# Mutations in a minibinder against a Crp family regulator

The site posed a problem of mixed chemistry: its helices exposed nonpolar side chains among acidic ones, while neighbouring strands added aromatic and basic groups. A binder had to cover the hydrophobic surface without stranding the charges beside it. The target was a Crp family transcriptional regulator from Lentilactobacillus senioris, and the binder was a helical protein of 81 residues. All structures and outcomes below were computed, not measured.

Target sequence: MELTLKQQNLLAKMQQQPEFSALSPSELTQIAEQTRLKNYQRGELLFDQGTPRNWFYFVVSGLVRLFHRNVDGLERFYAFRHRNGVLPLVGMLTNNDYAYVAEASTMVEVAAIPMSCYEQIVRANPAGLANLVRAMGEVIDLTENELQLMVTNNAKERLRQAIWFVAKQIGELDKKNQQVIINYPIAITEWAQISATSRETTSQVLQELKRQGQITYEQKCLTILNVDIDDWLSS

Starting binder: NDDERREVQRQARELLRQVKDFRRKVLNDERPTGRDFDDVFDAYNRVYDALDRYGRDGRLTRRLRDSIDRLYDYLELVRDR

Modelled complex:
Amino acid sequence: MELTLKQQNLLAKMQQQPEFSALSPSELTQIAEQTRLKNYQRGELLFDQGTPRNWFYFVVSGLVRLFHRNVDGLERFYAFRHRNGVLPLVGMLTNNDYAYVAEASTMVEVAAIPMSCYEQIVRANPAGLANLVRAMGEVIDLTENELQLMVTNNAKERLRQAIWFVAKQIGELDKKNQQVIINYPIAITEWAQISATSRETTSQVLQELKRQGQITYEQKCLTILNVDIDDWLSS
Amino acid sequence: NDDERREVQRQARELLRQVKDFRRKVLNDERPTGRDFDDVFDAYNRVYDALDRYGRDGRLTRRLRDSIDRLYDYLELVRDR
């Protein structure tokens, strides 16, 4: 079976990730043959909550925001995804419909794989299935973060926690300068939602952290300064 | 009232402790036991009982319910495997 150079490069990136790393060359070729590259503009939905879960996505570039929409239209932050991440994870193997909204926060490129193709392959591959179930275990980390926010009464601590949580998902470690760069614009209103804190309080705390030399925040891009590298790597 | 809200926080803190213990075993490649699952499920149920007594429907309580339900569903999947 002949694959293009672009397909080969995509598969090489995918194979480095747990959701694909145990799949055989023939299984990866099957996926590549059915995969479509898709682009989304900022603000477009990759998928909407409650719609049929027909696509499994691998993010090639850009930032995707995952959130829940309640019955009165209010949004509740769940997570970010960026390059090399997959969507949805939640509800895979069991649910018919997407459990949350995925929205492009920047221009986004993804590899879209038919969900039936991916799940059929994984169900027939015990190591692949085990890796997928382990990857779905991110819900443990997300739940820990939510519980920690619930029991933290200090807004500054909630925002520091939210910054660390986001940085672990999409931040880049600059080991040489002992900093972690979140190289995507995230507005004060988004930080407020993530930290379960009012916009006004979030703005005040961000300015305090800047004044204390703990972060920079310019053009909506946040960098954590003076990071303890061993602490970062062990968390 | 404030007493019921504090109880939700107390039970959330206990569930947090159980989640941290469970996560540590998974990270250390230890297989969780039936008791390990039961401890998390018991703490989950106590948070739900506290939320039901509190009775208020707000962003934070709805956010908490959704998150612990997803944890529950995942742990059931893993236990049954």

The binder met the target with its first and third helices. On the first, Leu15, Leu16 and Phe22 lay along the target helix bearing Ile140 and Leu147, and Arg23 paired with target Asp141 and Glu144. On the third, Leu60 and Leu64 covered target Met150, Leu71 and Tyr74 met target Ile140, and Arg63 and Asp66 formed salt bridges with target Glu146 and Arg76, respectively. Each round mutated the best design so far, called the reference, and was judged against it.

1. With Leu16→Phe and Arg62→Gln, the predicted interface was far worse than that of the reference. Binder Leu16 had rested against target Glu144, Leu147 and Gln148, whereas the ring met Ile140, Thr143 and Glu144 in a shifted pose. Binder Gln9 also lost its hydrogen bond to the target Met150 backbone. Position 62 had little contact before or after, so the bulky ring was the likelier cause, although neither mutation was tested alone.

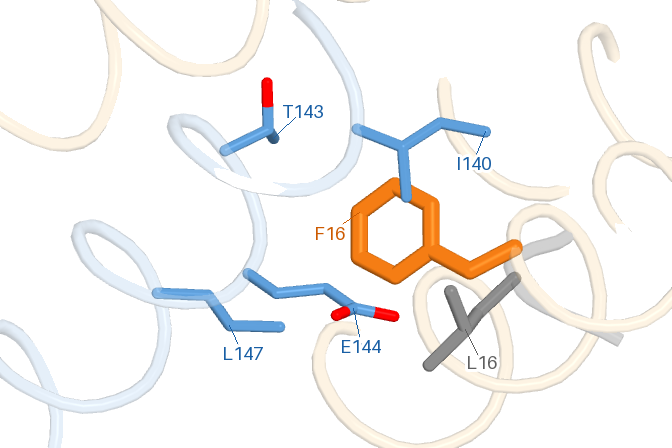
Leu16→Phe near target Ile140, Thr143, Glu144 and Leu147, with the old binder laid onto the new pose (old side chain gray, new orange, target residues blue). These views use one predicted model apiece and draw its polar contacts as dashes; the text goes by what most predictions agree on, which may be fewer bonds.

2. The Leu71→Tyr variant was dropped, as it was predicted to bind far worse. Binder Leu71 had sat against target Ile140 and Thr143, and the variant could not be placed reliably. A longer, rigid side chain with a polar tip probably did not fit there.

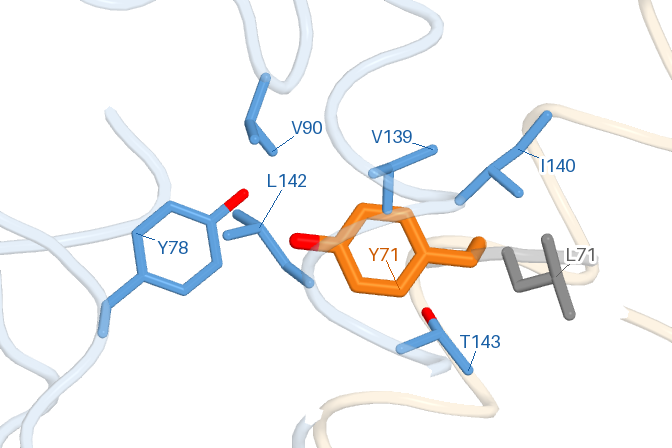
Leu71→Tyr laid onto the earlier pose, near target Tyr78, Val139, Ile140 and Thr143.

3. Binding was examined for Arg23→Lys with Arg59→Glu, and the predicted result was a gain over the reference. Lys23 kept the arginine's contact with target Ile140 and its salt bridges to Asp141 and Glu144. Binder position 59 only grazed target Arg76 in either form, but replacing a positive charge with a negative one may have eased repulsion. The two contributions could not be separated, and both mutations were carried forward.

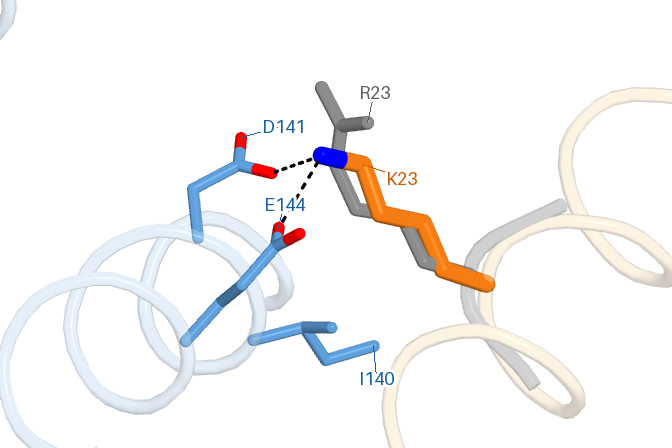
Arg23→Lys beside target Ile140, Asp141 and Glu144.

4. Ala12→Ser with Leu60→Gln left predicted binding about unchanged. Binder position 12 made only glancing contact as either residue. Leu60 had touched target Leu149, Met150 and Ala196 in the reference, and glutamine kept only Met150, while binder Tyr74 gained a hydrogen bond to the target Gly137 backbone. The added polarity appeared tolerable, but the pair was not retained.

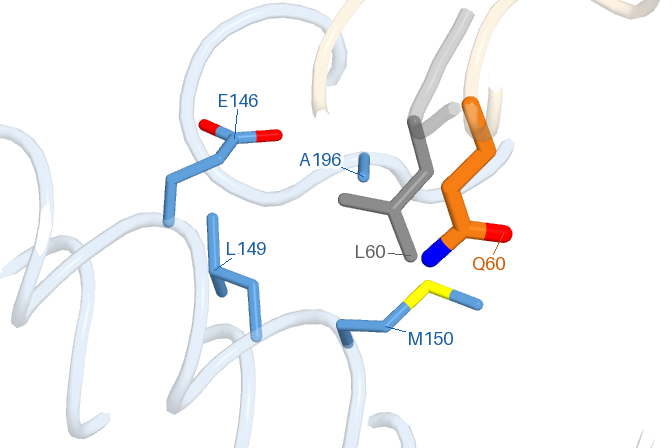
Leu60→Gln beside target Leu149, Met150 and Ala196.

5. The modelled interface for Ser67→Ala with Leu77→Val was roughly equal to that of the reference, which stayed in place. Binder position 67 formed its hydrogen bond to target Thr143 through the backbone, so alanine preserved it, suggesting that the serine hydroxyl was dispensable. The shorter Val77 lost the leucine's contact with target Met136 at no evident net cost.

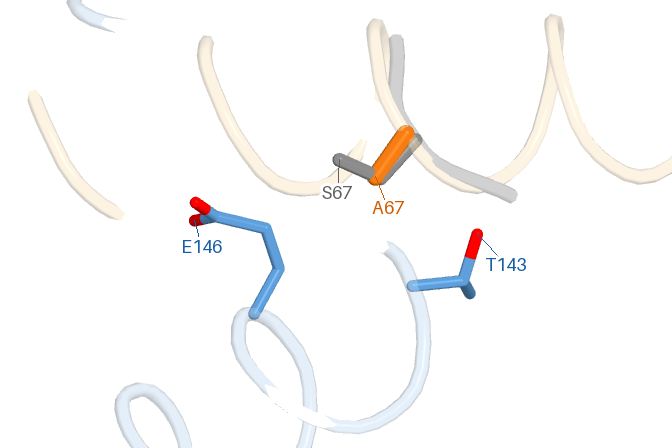
Ser67→Ala beside target Thr143 and Glu146.

6. The Ser67→Phe variant was predicted to bind worse and was discarded. The ring reached target Tyr78, Leu142, Thr143 and Glu146, more residues than serine had touched, but the backbone hydrogen bond to Thr143 disappeared. The added bulk probably kept the binder's third helix from seating closely.

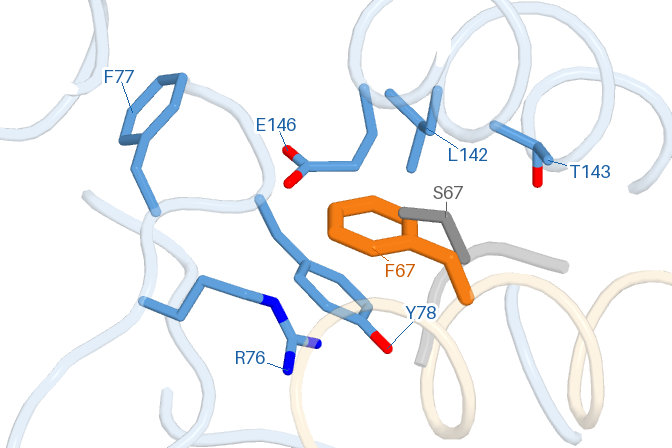
Ser67→Phe among target Tyr78, Leu142, Thr143 and Glu146.

7. For Tyr74→Glu, the computed result was a large loss of binding relative to the reference. Binder Tyr74 had spanned target Val133, Met136, Gly137, Val139 and Ile140 and formed a hydrogen bond to the Val133 backbone. Glutamate touched only Val139, and binder Leu71 and Leu77 also lost contacts. A short, charged side chain was presumably poor cover for this nonpolar patch.

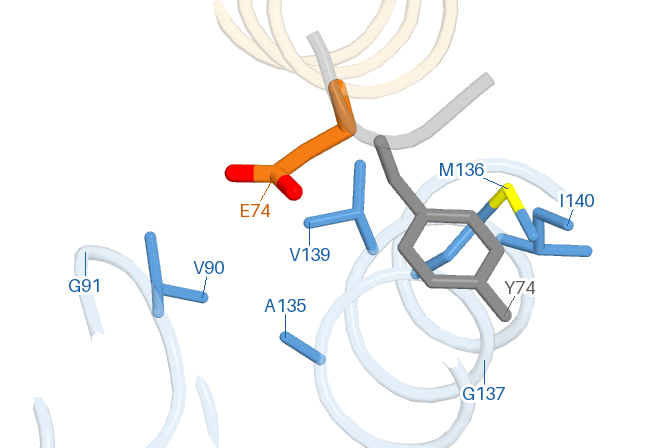
Tyr74→Glu near target Met136, Gly137, Val139 and Ile140.

8. Arg81→Pro made little difference to predicted binding and was not kept. The arginine, in the loop ending the binder, had leaned on target Val133, while proline made no lasting contact. This terminal contact therefore seemed to contribute little.

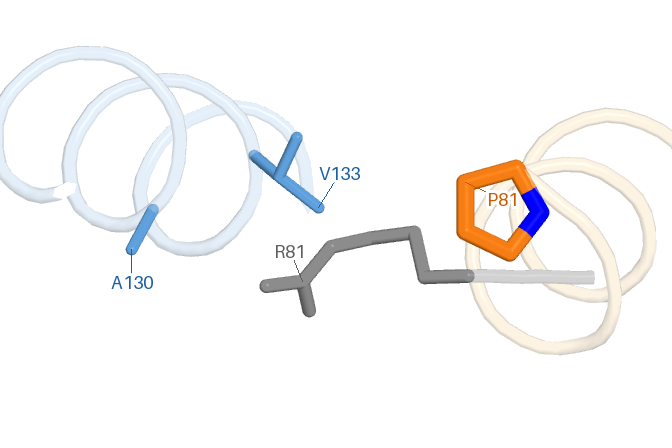
Arg81→Pro near target Ala130 and Val133.

9. With Val19→Arg, the predicted interface was much poorer than that of the reference. Binder Val19, on the first helix, had only brushed the target. Arginine lay against target Ile140 and formed a salt bridge with Glu144, but binder Lys20 lost its contact with that glutamate. Crowding another cation beside binder Lys20 and Lys23 may have cost more than the new pair returned, although the contacts alone did not explain so large a loss.

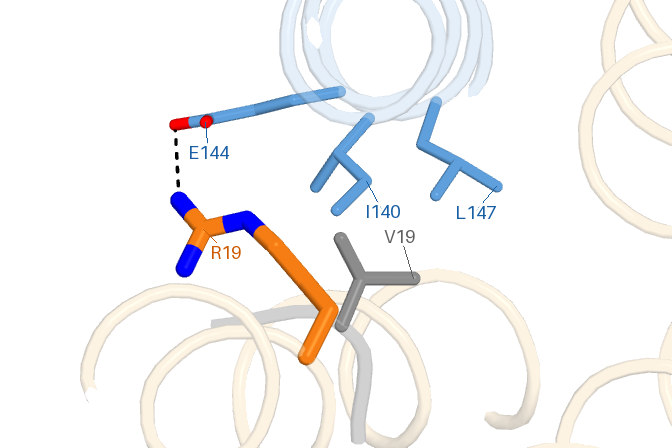
Val19→Arg beside target Ile140, Glu144 and Leu147.

10. The Ser67→Trp variant was rejected, with far weaker predicted binding. The indole spread over target Tyr78, Val139, Leu142, Thr143 and Glu146, but the backbone hydrogen bond was again lost, and binder Tyr74 no longer rested against target Val133. The decline from alanine through phenylalanine to tryptophan suggested a size limit at this position.

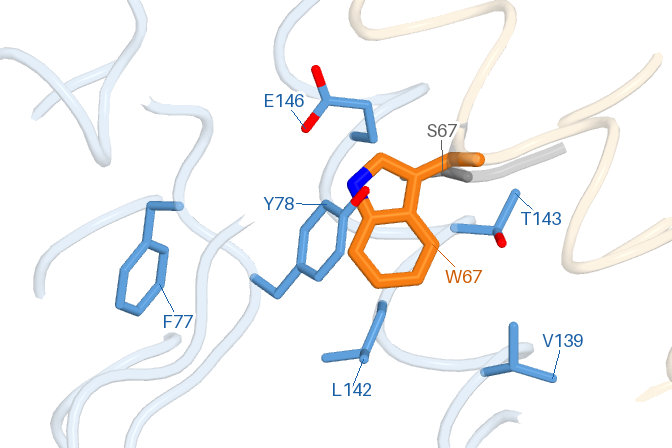
Ser67→Trp among target Tyr78, Val139, Leu142, Thr143 and Glu146.

11. Binding was modelled for Leu16→Ala with Leu77→Ser, and the result was a large loss. Binder Ala16 still reached target Leu147 but not Glu144 or Gln148, and Ser77 gave up target Met136. Both mutations removed hydrophobic surface. Because losing the Met136 contact had been tolerated in round 5, position 16 was the more probable source, though it was not isolated.

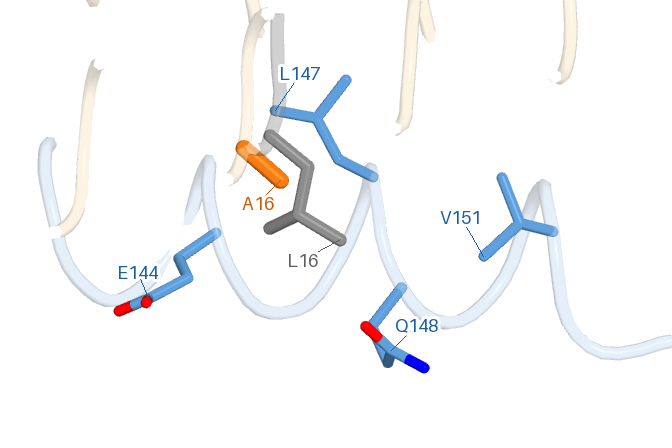
Leu16→Ala near target Glu144, Leu147, Gln148 and Val151.

12. Leu15→Tyr greatly weakened predicted binding. Binder Leu15 had lain against target Leu147, whereas tyrosine found no stable partner. Farther away, the salt bridge between binder Asp66 and target Arg76 also broke. The larger, more polar side chain apparently could not reproduce the fit between the two leucines.

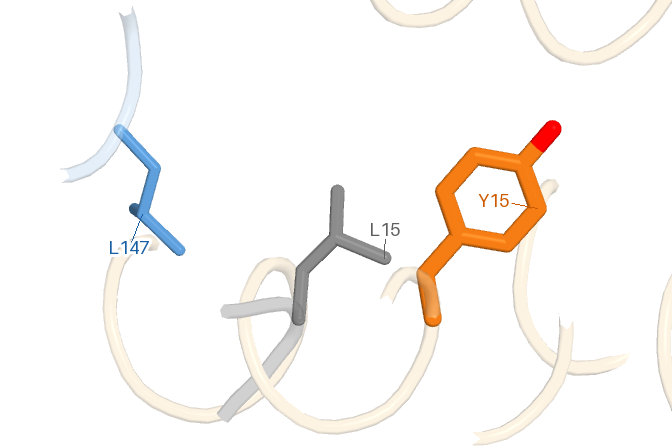
Leu15→Tyr near target Leu147.

13. The computed interface for Lys23→Ile was far worse than that of the reference. Binder Lys23 had offered its hydrocarbon stem to target Ile140 and its charge to Asp141 and Glu144. The variant gave no trustworthy arrangement from which to read new contacts. A branched, wholly nonpolar residue may have been ill suited to the edge of this acidic patch.

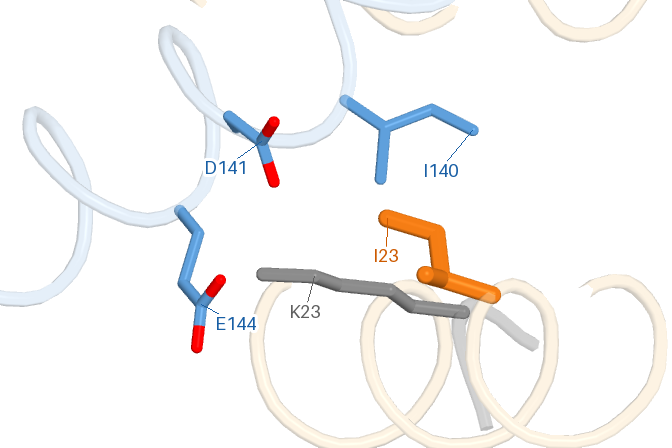
Lys23→Ile laid onto the earlier pose, near target Ile140, Asp141 and Glu144.

14. The variant with Lys23→His and Leu64→Phe showed no clear predicted gain or loss and was not adopted. Binder His23 lacked the salt bridges but touched target Arg134, Gly137 and Ile140. Binder Phe64 added target Glu146 to the leucine's contacts with Leu147 and Met150, while binder Gln9 lost its hydrogen bonds. The salt bridges at position 23 were thus dispensable in this combination, possibly because new packing compensated.

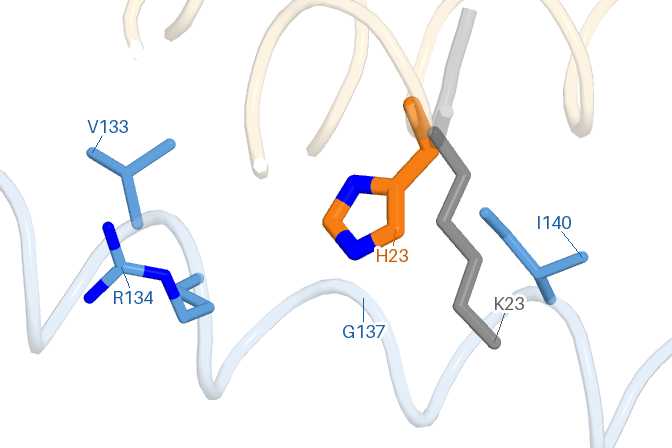
Lys23→His near target Arg134, Gly137 and Ile140, with the old binder laid onto the new pose.

15. For Ser67→Asp, the predicted outcome was a steep loss of binding relative to the reference. Aspartate placed a negative charge close to target Glu146, and the backbone hydrogen bond to target Thr143 vanished. The pose shifted, and binder Leu15 lost its contact with target Leu147. Since aspartate is fairly small, repulsion was a more plausible cause than bulk.

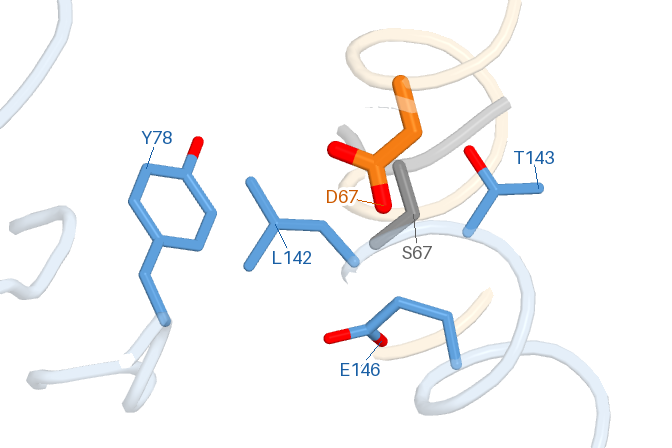
Ser67→Asp near target Tyr78, Leu142, Thr143 and Glu146.

16. Asp66→Phe strengthened predicted binding and was carried forward. The binder's third helix gave up a salt bridge with target Arg76 and instead set a ring against target His68, Tyr78, Ala99 and Tyr100. Binder Glu59, introduced in round 3, took over the pairing with Arg76. The gain probably came from covering a largely aromatic patch while the target's charge still had a partner.

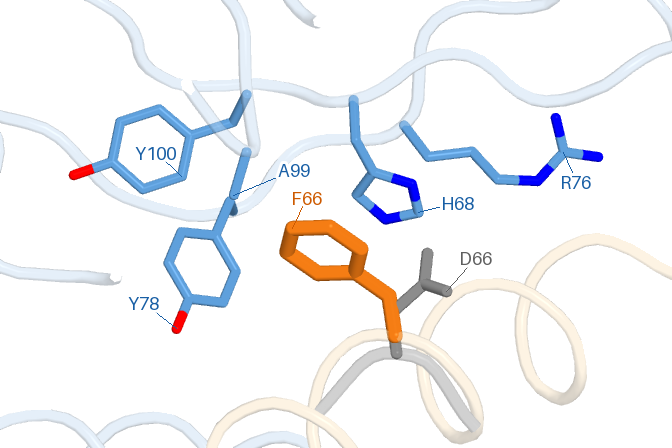
Asp66→Phe among target His68, Arg76, Tyr78, Ala99 and Tyr100.

17. With Arg70→Trp and Tyr74→Trp, the modelled interface was far worse than that of the new reference. Binder Trp70 kept the arginine's contact with target Val90 and extended to Tyr78, Ala99 and Tyr100, while binder Phe66 lost its contact with Tyr100. Binder Trp74 retained the hydrogen bond to the target Val133 backbone but no longer packed against that residue. Competition with Phe66 or a poorer fit at position 74 could each have been responsible.

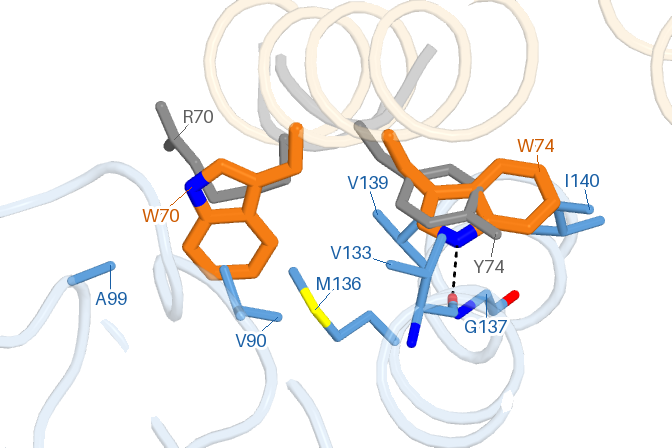
Arg70→Trp and Tyr74→Trp near target Val90, Ala99, Val133, Met136 and Ile140.

The best design overall was that of round 16, carrying Arg23→Lys, Arg59→Glu and Asp66→Phe. It was predicted to bind far better than the starting binder, and its interface was modelled with confidence.

Final binder: NDDERREVQRQARELLRQVKDFKRKVLNDERPTGRDFDDVFDAYNRVYDALDRYGRDGELTRRLRFSIDRLYDYLELVRDR

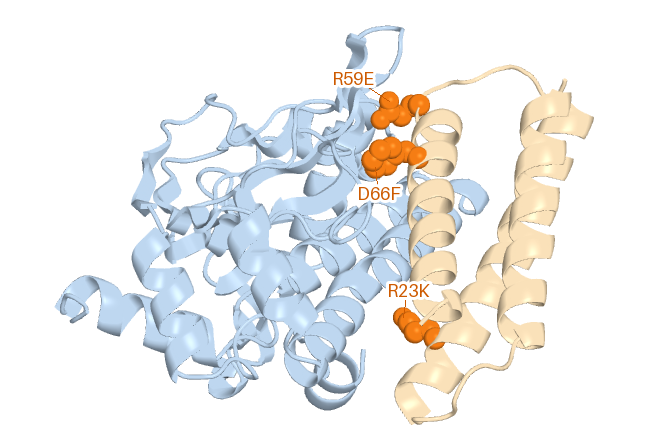
The final complex, with the target in pale blue, the binder in pale orange and the side chains that differ from the start as orange spheres.

Against this target, the predictions favored closely fitted nonpolar side chains along the helix running from target Val133 to Val151. Leucine was preferred at binder positions 15 and 71, and probably at 16, which was only mutated alongside other positions. Tyrosine at binder position 74 supplied both broad packing and a hydrogen bond to the target backbone. Binder position 67 called for a small, uncharged residue such as serine or alanine, whereas neighbouring position 66 benefited from a phenylalanine facing target His68, Tyr78 and Tyr100.

Around this core, the favored design matched charges: binder Lys23 with target Asp141 and Glu144, Glu59 with target Arg76, and the unvaried Arg63 with target Glu146. Binder positions 12, 60, 77 and 81 tolerated some change, as did 23 and 64 when mutated together to histidine and phenylalanine. The predictions argued against aromatic replacements at binder positions 15, 16, 67 and 71, acids at 67 or 74, arginine at 19, isoleucine at 23, and paired tryptophans at 70 and 74. Added bulk was favored only where it reached fresh target surface and left the core contacts in place.